# Mutating a minibinder against a Chitinophagaceae LEA-2 protein

The target is a late embryogenesis abundant protein with an LEA-2 subgroup domain, from a Chitinophagaceae bacterium. Its site combines strands, loops and a helix.

Target sequence: MKSWIGPTLLVVLLSSCKTKSLEYLSFENFKVAKLGFPQSTISLNVVCYNPNKFGLNLTNLESDVFINKEYLGKAILDSTIIVPRKDTFLIPVKMDVKMGGTMNTILQLMGNGADSTTLLIKFEGKARLKKSGMNLSYPIQYEEMKVLKF

Starting 92-residue binder: SEKELKKQNKKYVKILKKLFKKRKKELSKTIVKYAKKILKKLKKIAKKGGGKKVLGLIEQVSFVILVGPDFEIPEEQLEALVERVEAVEAAA

Modelled complex:
């Protein structure tokens, strides 16, 4: 069964080059890119770390964003980001946002003198990466409880 | 010495970063405070039949109040918003 050695050896070689997951660190640089009606555009940077000994290209990122189970919008990276090996990098994302029930409720709490509110923030989507011509897909599934102080 | 210059430069960068952060926080508070005053005026105009233009401005100003503490709002966006509000106030 000499033909089996070829496929087996190829699988072993590919397994030796496993890609570690990119690590989320923080968000920063929150900005209103366009103030408008019926929607505004916001932007921010996602700060991440590449623990791999090799670089990658992040070719696409799309994530649905929910606040308190209400759909807020879709965060999009529509350009390629060079991801250096063993280093931090920034993912600039933009999202169109329309005022919804949750945002109006937050404004009412603020106007009534509340000190804070708790938000459940959910991200659901995917990122697409390229390593040496190979396409990789990375799911985004994340929830965070955040206290918004007025 | 070169080592001493590097140490001094790092110190100045830290001081400048702290100053810009403090100034940015103070500006955000001022923007939100002013936006709340504008919102009250726009709501009064809306009660007199301000139309879709006034309602749209109420949403934009409300958005500024909501995100202003945490988001940077470029000066040109604020200036354009103020001009639109002033136009509606003059017509009221």
């Amino acid at each position: 069964m000499k033909s089996w050695i070829g496929p087996t050896l190829l699988v072993v070689l590919l397994s030796s080059c496993k890609t570690k997951s990119l690590e989320y660190l923080s968000f920063e640089n929150f900005k209103v890119a366009k103030l408008g009606f019926p929607q505004s555009t916001i932007s921010l940077n996602v700060v991440c770390y590449n623990p791999n000994k090799f670089g990658l290209n992040l070719t696409n990122l799309e994530s649905d964003v929910f606040i308190n189970k209400e759909y807020l919008g879709k965060a999009i990276l529509d350009s390629t980001i060079i991801v250096p090996r063993k280093d931090t990098f920034l993912i600039p994302v933009k999202m169109d946002v329309k005022m919804g029930g949750t945002m109006n409720t937050i404004l009412q709490l603020m106007g009534n003198g509340a000190d804070s509110t708790t938000l459940l923030i959910k991200f659901e989507g995917k990122a697409r990466l390229k390593k040496s011509g190979m396409n990789l897909s990375y799911p985004i599934q994340y929830e965070e409880m955040k206290v918004l102080k007025f | 010495s070169e080592k001493e210059l590097k140490k001094q430069n790092k110190k100045y960068v830290k001081i400048l970063k702290k100053l810009f952060k403090k100034r940015k926080k103070e500006l955000s508070k001022t923007i939100v405070k002013y936006a709340k005053k504008i919102l009250k005026k726009l709501k009064k105009i809306a009660k007199k039949g301000g139309g879709k233009k006034v309602l749209g401005l109420i949403e934009q100003v409300s958005f500024v109040i909501l995100v202003g503490p945490d988001f940077e709002i470029p000066e040109e966006q604020l200036e354009a918003l103020v001009e639109r509000v002033e136009a509606v106030e003059a017509a009221a």

All structures and effects here come from computational prediction, without experimental confirmation. Each design mutates the template, meaning the best binder so far.

## Gly56→Ala + Leu66→His + Ile73→Val

In the binder's third helix, Gly56 grazes target Phe37 and Leu66 packs against target Met103, Ile106 and Leu107. Loop residue Ile73 touches target Val32.

Predicted binding after these mutations is much weaker, with no reliable pose. Polar histidine probably suits that greasy patch poorly.

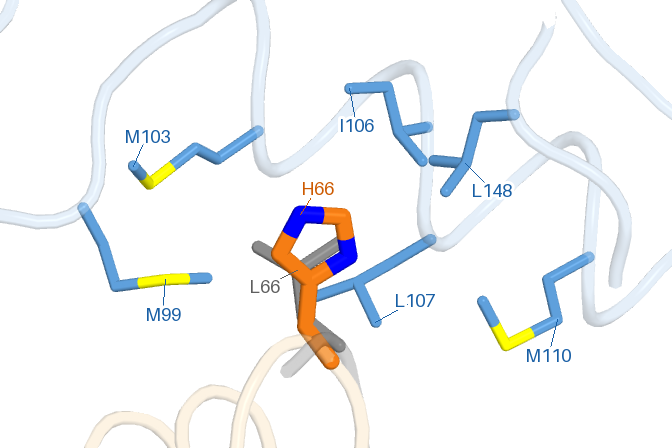
Leu66→His on the template's pose near target Met103, Ile106 and Leu107, with the old side chain gray, the new orange and the target blue. Here and below, any dashes link polar atoms that lie close in one sampled model; the text counts only contacts that most of the models share.

## Phe63→Val + Leu66→Met + Gln77→Val

Binder Phe63, also in helix 3, sits against target Val32, Ser40, Ile42 and Met99, near Leu66's patch. Gln77, in helix 4, contacts target Lys34 and hydrogen-bonds to Leu35's backbone.

Relative to the template, the modelled interaction is much weaker. The binder docks elsewhere, with Val63 on target Lys131, Met134 and Leu136. Valine may be too small to hold the original site.

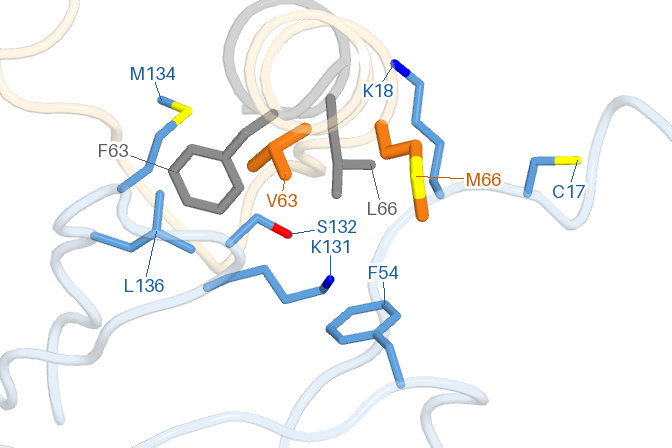
Phe63→Val + Leu66→Met, with the old binder overlaid on the new pose, near target Phe54 and Met134.

## Glu59→Asp + Phe63→Gln + Phe71→Leu

Flanking Phe63's site, binder Glu59 leans on target Phe37, while loop residue Phe71 covers target Phe30, Lys31, Val32 and Ile42.

The predicted direction for binding is sharply downward, and no convincing pose emerges. Glutamine at the largely nonpolar Phe63 site is a plausible culprit.

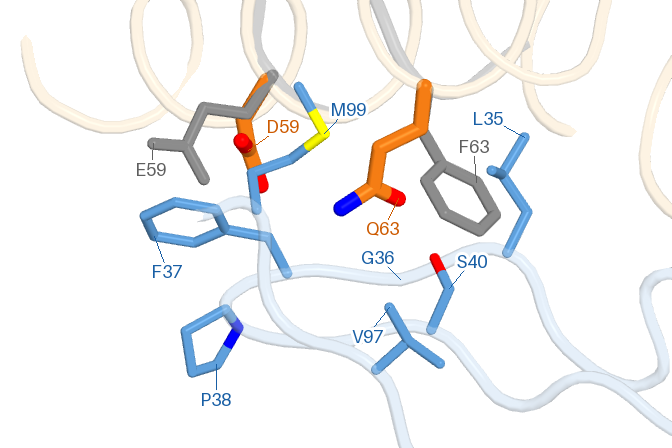
Phe63→Gln + Glu59→Asp on the template's pose, near target Phe37, Ser40 and Met99.

## Lys36→Phe + Leu66→Phe + Gln77→Phe

Binder Lys36, in helix 2, makes no lasting contact. Leu66 meets the target helix, and Gln77 bonds to target Leu35.

Once these phenylalanines are introduced, the computed interaction weakens. The pose shifts, Phe66 reaches target Leu148 and Phe150, and Phe77 lies along target Val32 to Lys34. The added packing may not repay the lost hydrogen bond.

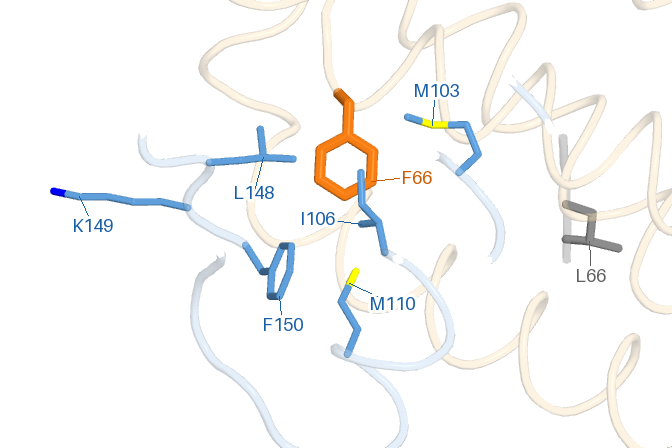
Leu66→Phe, with the old binder overlaid on the new pose, near target Ile106, Leu148 and Phe150.

## Ile65→Tyr + Phe71→Ser + Glu72→Ser

Binder Ile65 brushes target Leu107 and Met110. Beside Phe71 on the target strand, Glu72 touches Lys31 and pairs backbone to backbone with target Phe30 and Val32.

With these mutations, the binder is expected to bind better, and this becomes the template. Ser71 touches only target Phe30, Ser72 keeps the pairing, and Tyr65 grazes target Phe150. A shifted pose brings binder Tyr12 onto target Asn104, Leu107 and Gln108, which may explain the gain.

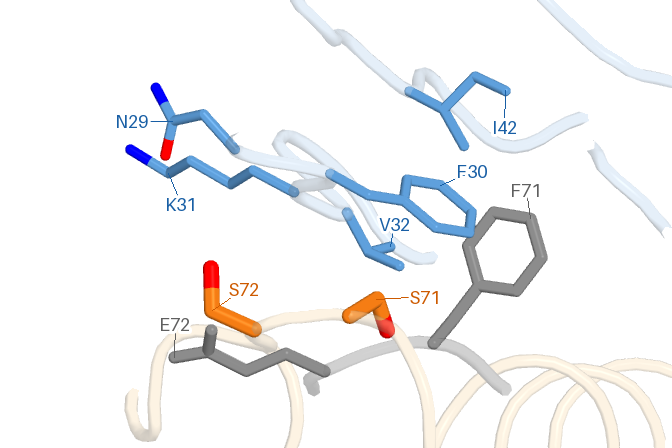
Phe71→Ser + Glu72→Ser beside target Phe30, Lys31 and Val32.

## Glu59→Met + Ser71→Phe + Ser72→Glu

Binder Glu59 now touches target Gly100 and hydrogen-bonds to Asn104. The serines sit at the target strand's edge.

This variant looks like a better binder in the prediction and becomes the template. Met59 packs against target Phe37, Met103 and Asn104, plausibly suiting a flexible nonpolar chain. The restored loop regains its contacts, and binder Lys11 bonds to target Gly111 and Asn112, so Met59 cannot take sole credit.

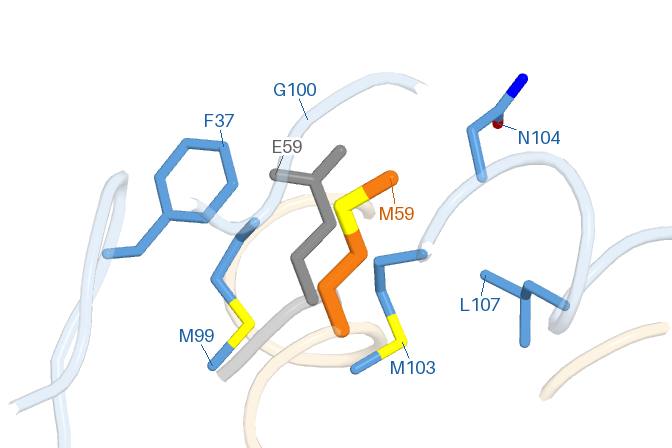
Glu59→Met among target Phe37, Met103 and Asn104.

## Phe63→Met + Tyr65→Leu + Glu72→Arg

Binder Tyr65 now packs on target Met110 and Phe150, bonding to the latter's backbone. Phe63 and Glu72 keep their original partners.

Predicted binding after these mutations is about the same, so the template stays. Met63 reaches target Leu35, Ile42 and Met103, apparently substituting for the ring. Leu65 loses contact, as does binder Lys11, and Arg72 keeps the pairing despite the like charge of target Lys31.

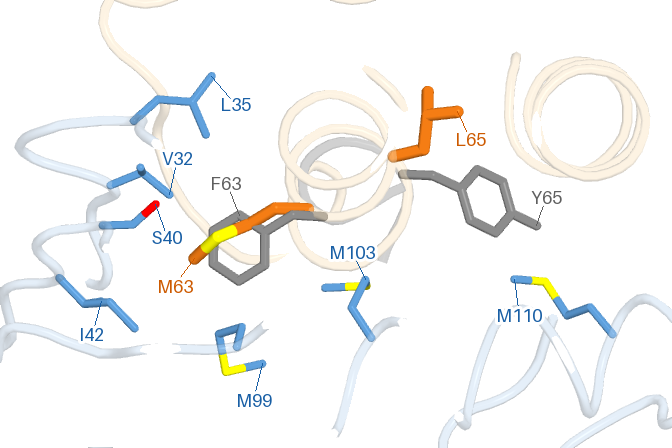
Phe63→Met + Tyr65→Leu near target Ile42, Met103 and Met110.

## Ile15→Asn + Phe63→Tyr + Phe71→Gln

Binder Ile15, in helix 1, rests on target Gly111. Both phenylalanines contact target Val32 and Ile42.

Relative to the template, the computed interaction is far weaker, without a trustworthy pose. Since position 71 has tolerated serine, burying Tyr63's hydroxyl or losing Ile15 seems the likelier problem.

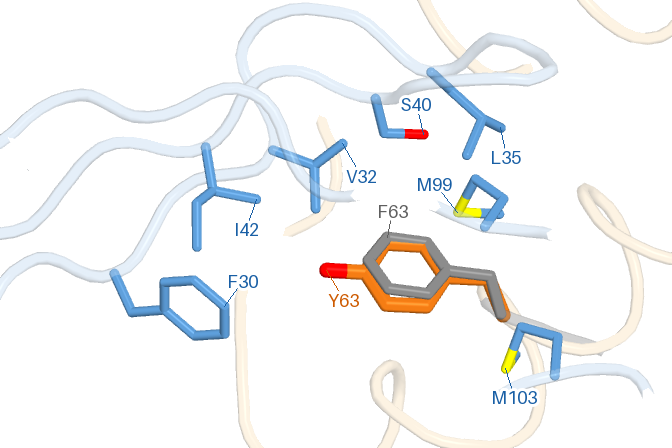
Phe63→Tyr near target Val32, Ser40, Ile42 and Met99.

## Arg23→Leu + Gly56→Phe + Tyr65→Phe

Binder Arg23, in helix 1, and Tyr65 hydrogen-bond to the backbone of target Lys149 and Phe150, respectively. Gly56 skims target Phe37.

Predicted binding heads steeply downward. Phe56 packs on target Phe37, but Leu23 and Phe65 disengage. Leu65 was tolerated, which suggests that losing Arg23 or adding bulk at 56 matters more.

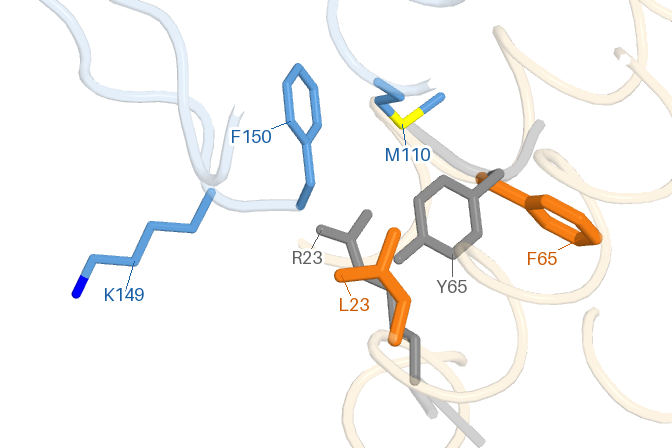
Tyr65→Phe + Arg23→Leu near target Met110, Lys149 and Phe150.

## Asp70→Arg + Gln77→Tyr + Leu81→Tyr

Binder Asp70, in the loop, grazes target Phe30. Gln77 and Leu81 hold target Leu35 from helix 4.

Once these mutations are introduced, the modelled interaction weakens greatly, leaving no dependable pose. The tyrosines may crowd that spot.

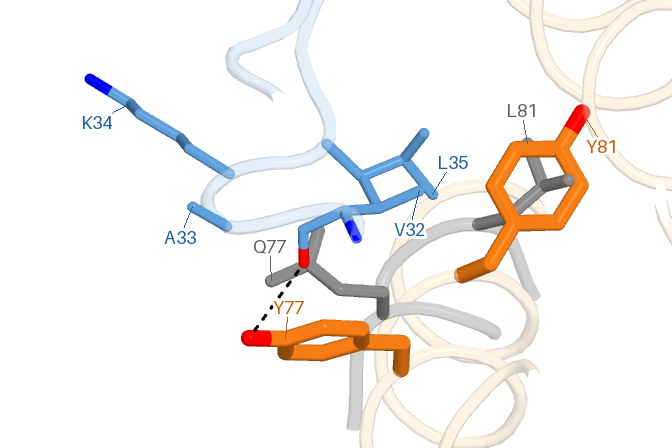
Gln77→Tyr + Leu81→Tyr beside target Lys34 and Leu35.

## Glu72→Trp + Pro74→Asp + Arg84→Glu

Binder Glu72 and Pro74 touch target Lys31. Arg84, in helix 4, hydrogen-bonds to target Leu35's backbone.

With these mutations, the binder is predicted to bind worse. Trp72 keeps the pairing, but Asp74 and Glu84 lose contact. Glutamate cannot donate a hydrogen bond as arginine does, which probably contributes.

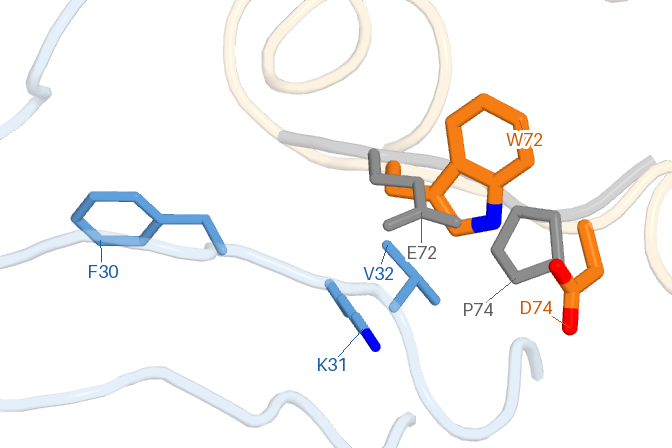
Glu72→Trp + Pro74→Asp beside target Lys31.

## Lys11→Ser + Phe71→Leu + Glu72→Leu

Binder Lys11 reaches from helix 1 to target Gly111 and Asn112, while Phe71 and Glu72 line the target strand.

This variant looks like a worse binder in the model. Ser11 loses contact and Leu71 misses target Lys31, though the pairing survives. Similar losses were tolerated earlier, so the contacts leave the cause unclear.

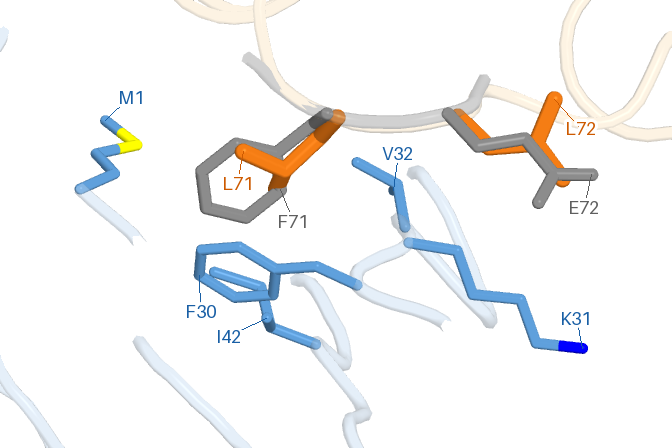
Phe71→Leu + Glu72→Leu along target Phe30, Lys31 and Val32.

## Lys11→Leu + Glu72→Asp + Gln77→Asp

Binder Lys11 bonds to target Gly111 and Asn112, Glu72 pairs with the target strand, and Gln77 contacts target Lys34 and Leu35.

Computed binding after these mutations is much weaker. Leu11 disengages, and the shorter Asp77 misses target Lys34, yet both aspartates retain hydrogen bonds. The contacts do not explain so large a drop.

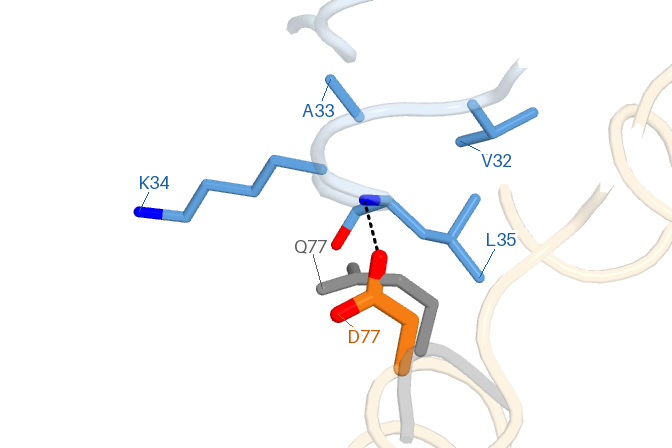
Gln77→Asp beside target Lys34 and Leu35.

## Met59→Val + Glu72→Tyr + Leu81→Phe

Binder Met59 spans target Phe37, Met103 and Asn104. Glu72 touches target Lys31, and Leu81 touches target Leu35.

Relative to the template, the predicted interaction is weaker. The new aromatics keep their partners, but Val59 misses target Asn104, hinting that length matters here.

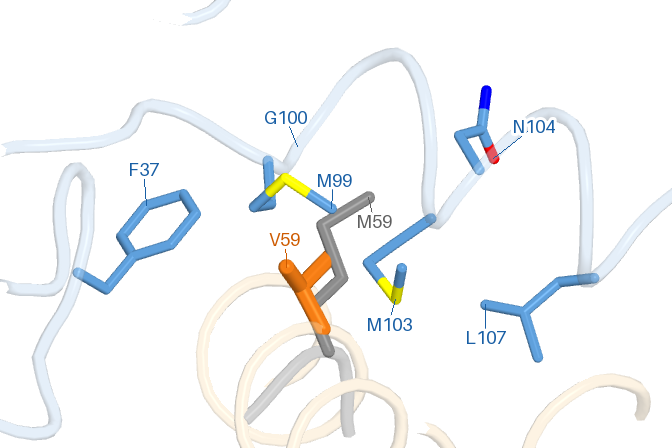
Met59→Val near target Phe37, Met103 and Asn104.

## Asp70→Tyr + Glu72→Gly + Gln77→Ala

Binder Asp70 brushes target Phe30, Glu72 pairs with the target strand, and Gln77 bonds to target Leu35.

The expected direction for binding is sharply downward. Tyr70 adds little and Ala77 loses the hydrogen bond. Gly72 still pairs, though it may loosen the loop.

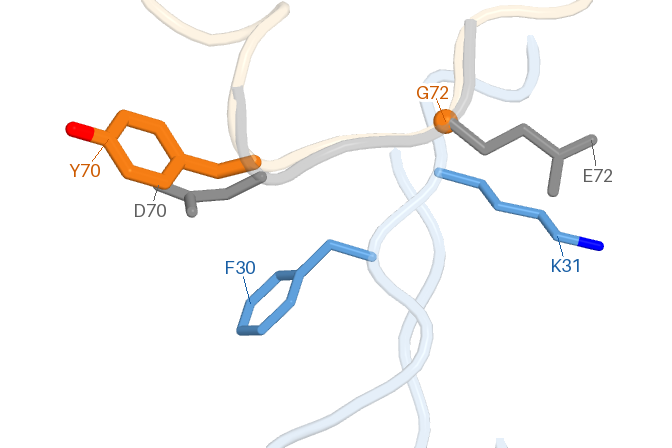
Glu72→Gly + Asp70→Tyr beside target Phe30 and Lys31.

## Leu55→Met + Ser62→Ile + Leu66→Pro

In helix 3, binder Leu55 and Ser62 lightly contact target Leu107, with Ser62 also near Met103 and Met110. Leu66 nestles among target Met103, Ile106, Leu148 and Phe150.

Once these mutations are introduced, the predicted interaction weakens drastically, with no credible pose. Proline probably distorts the helix, and Ile62 may add crowding.

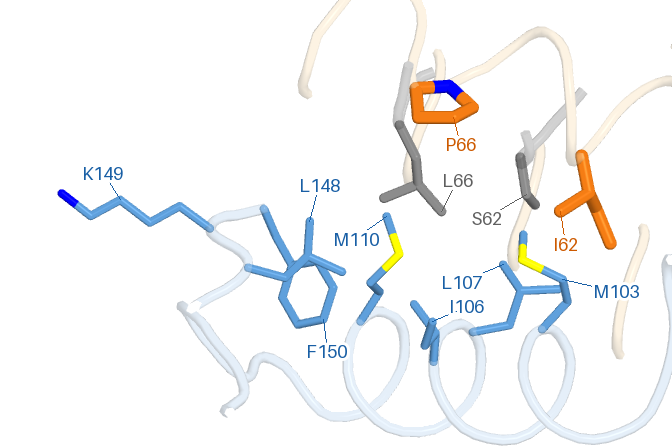
Leu66→Pro + Ser62→Ile near target Met103, Ile106 and Phe150.

## What this target wants from a binder

The best design carries Glu59→Met + Ile65→Tyr. It has a confidently modelled interface and is predicted to bind far better than the start.

Final sequence: SEKELKKQNKKYVKILKKLFKKRKKELSKTIVKYAKKILKKLKKIAKKGGGKKVLGLIMQVSFVYLVGPDFEIPEEQLEALVERVEAVEAAA

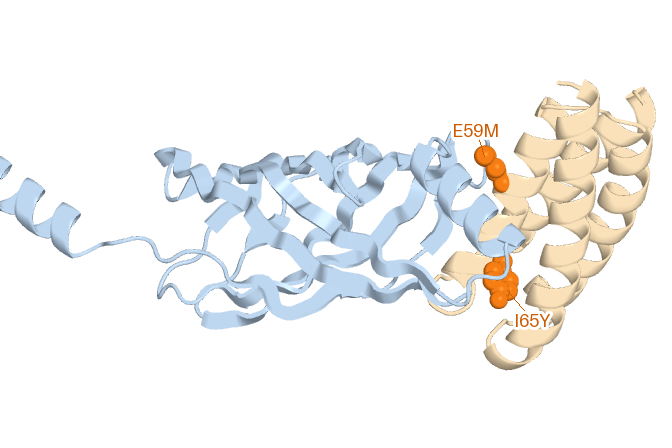
The final complex, with the target pale blue, the binder pale orange and side chains differing from the start as orange spheres.

No mutation was tested alone, so individual roles are inferred. The predictions favor a nonpolar face on binder helix 3: long Met59 by target Phe37, Phe or Met at 63 against target Ile42, and Leu66 against target Met103 and Ile106.

In the binder's loop, Phe71 gives broad packing but appears replaceable, and position 72 pairs through its backbone with many different side chains. Around target Leu35, the predictions favor keeping binder Gln77, Leu81 and Arg84. Binder Arg23 and Tyr65 hydrogen-bond to the target's C-terminal backbone, although Tyr65 seems dispensable.

They disfavor small or polar residues at 63, replacing Leu66 or Gln77, and trading away the arginines at 23 and 84.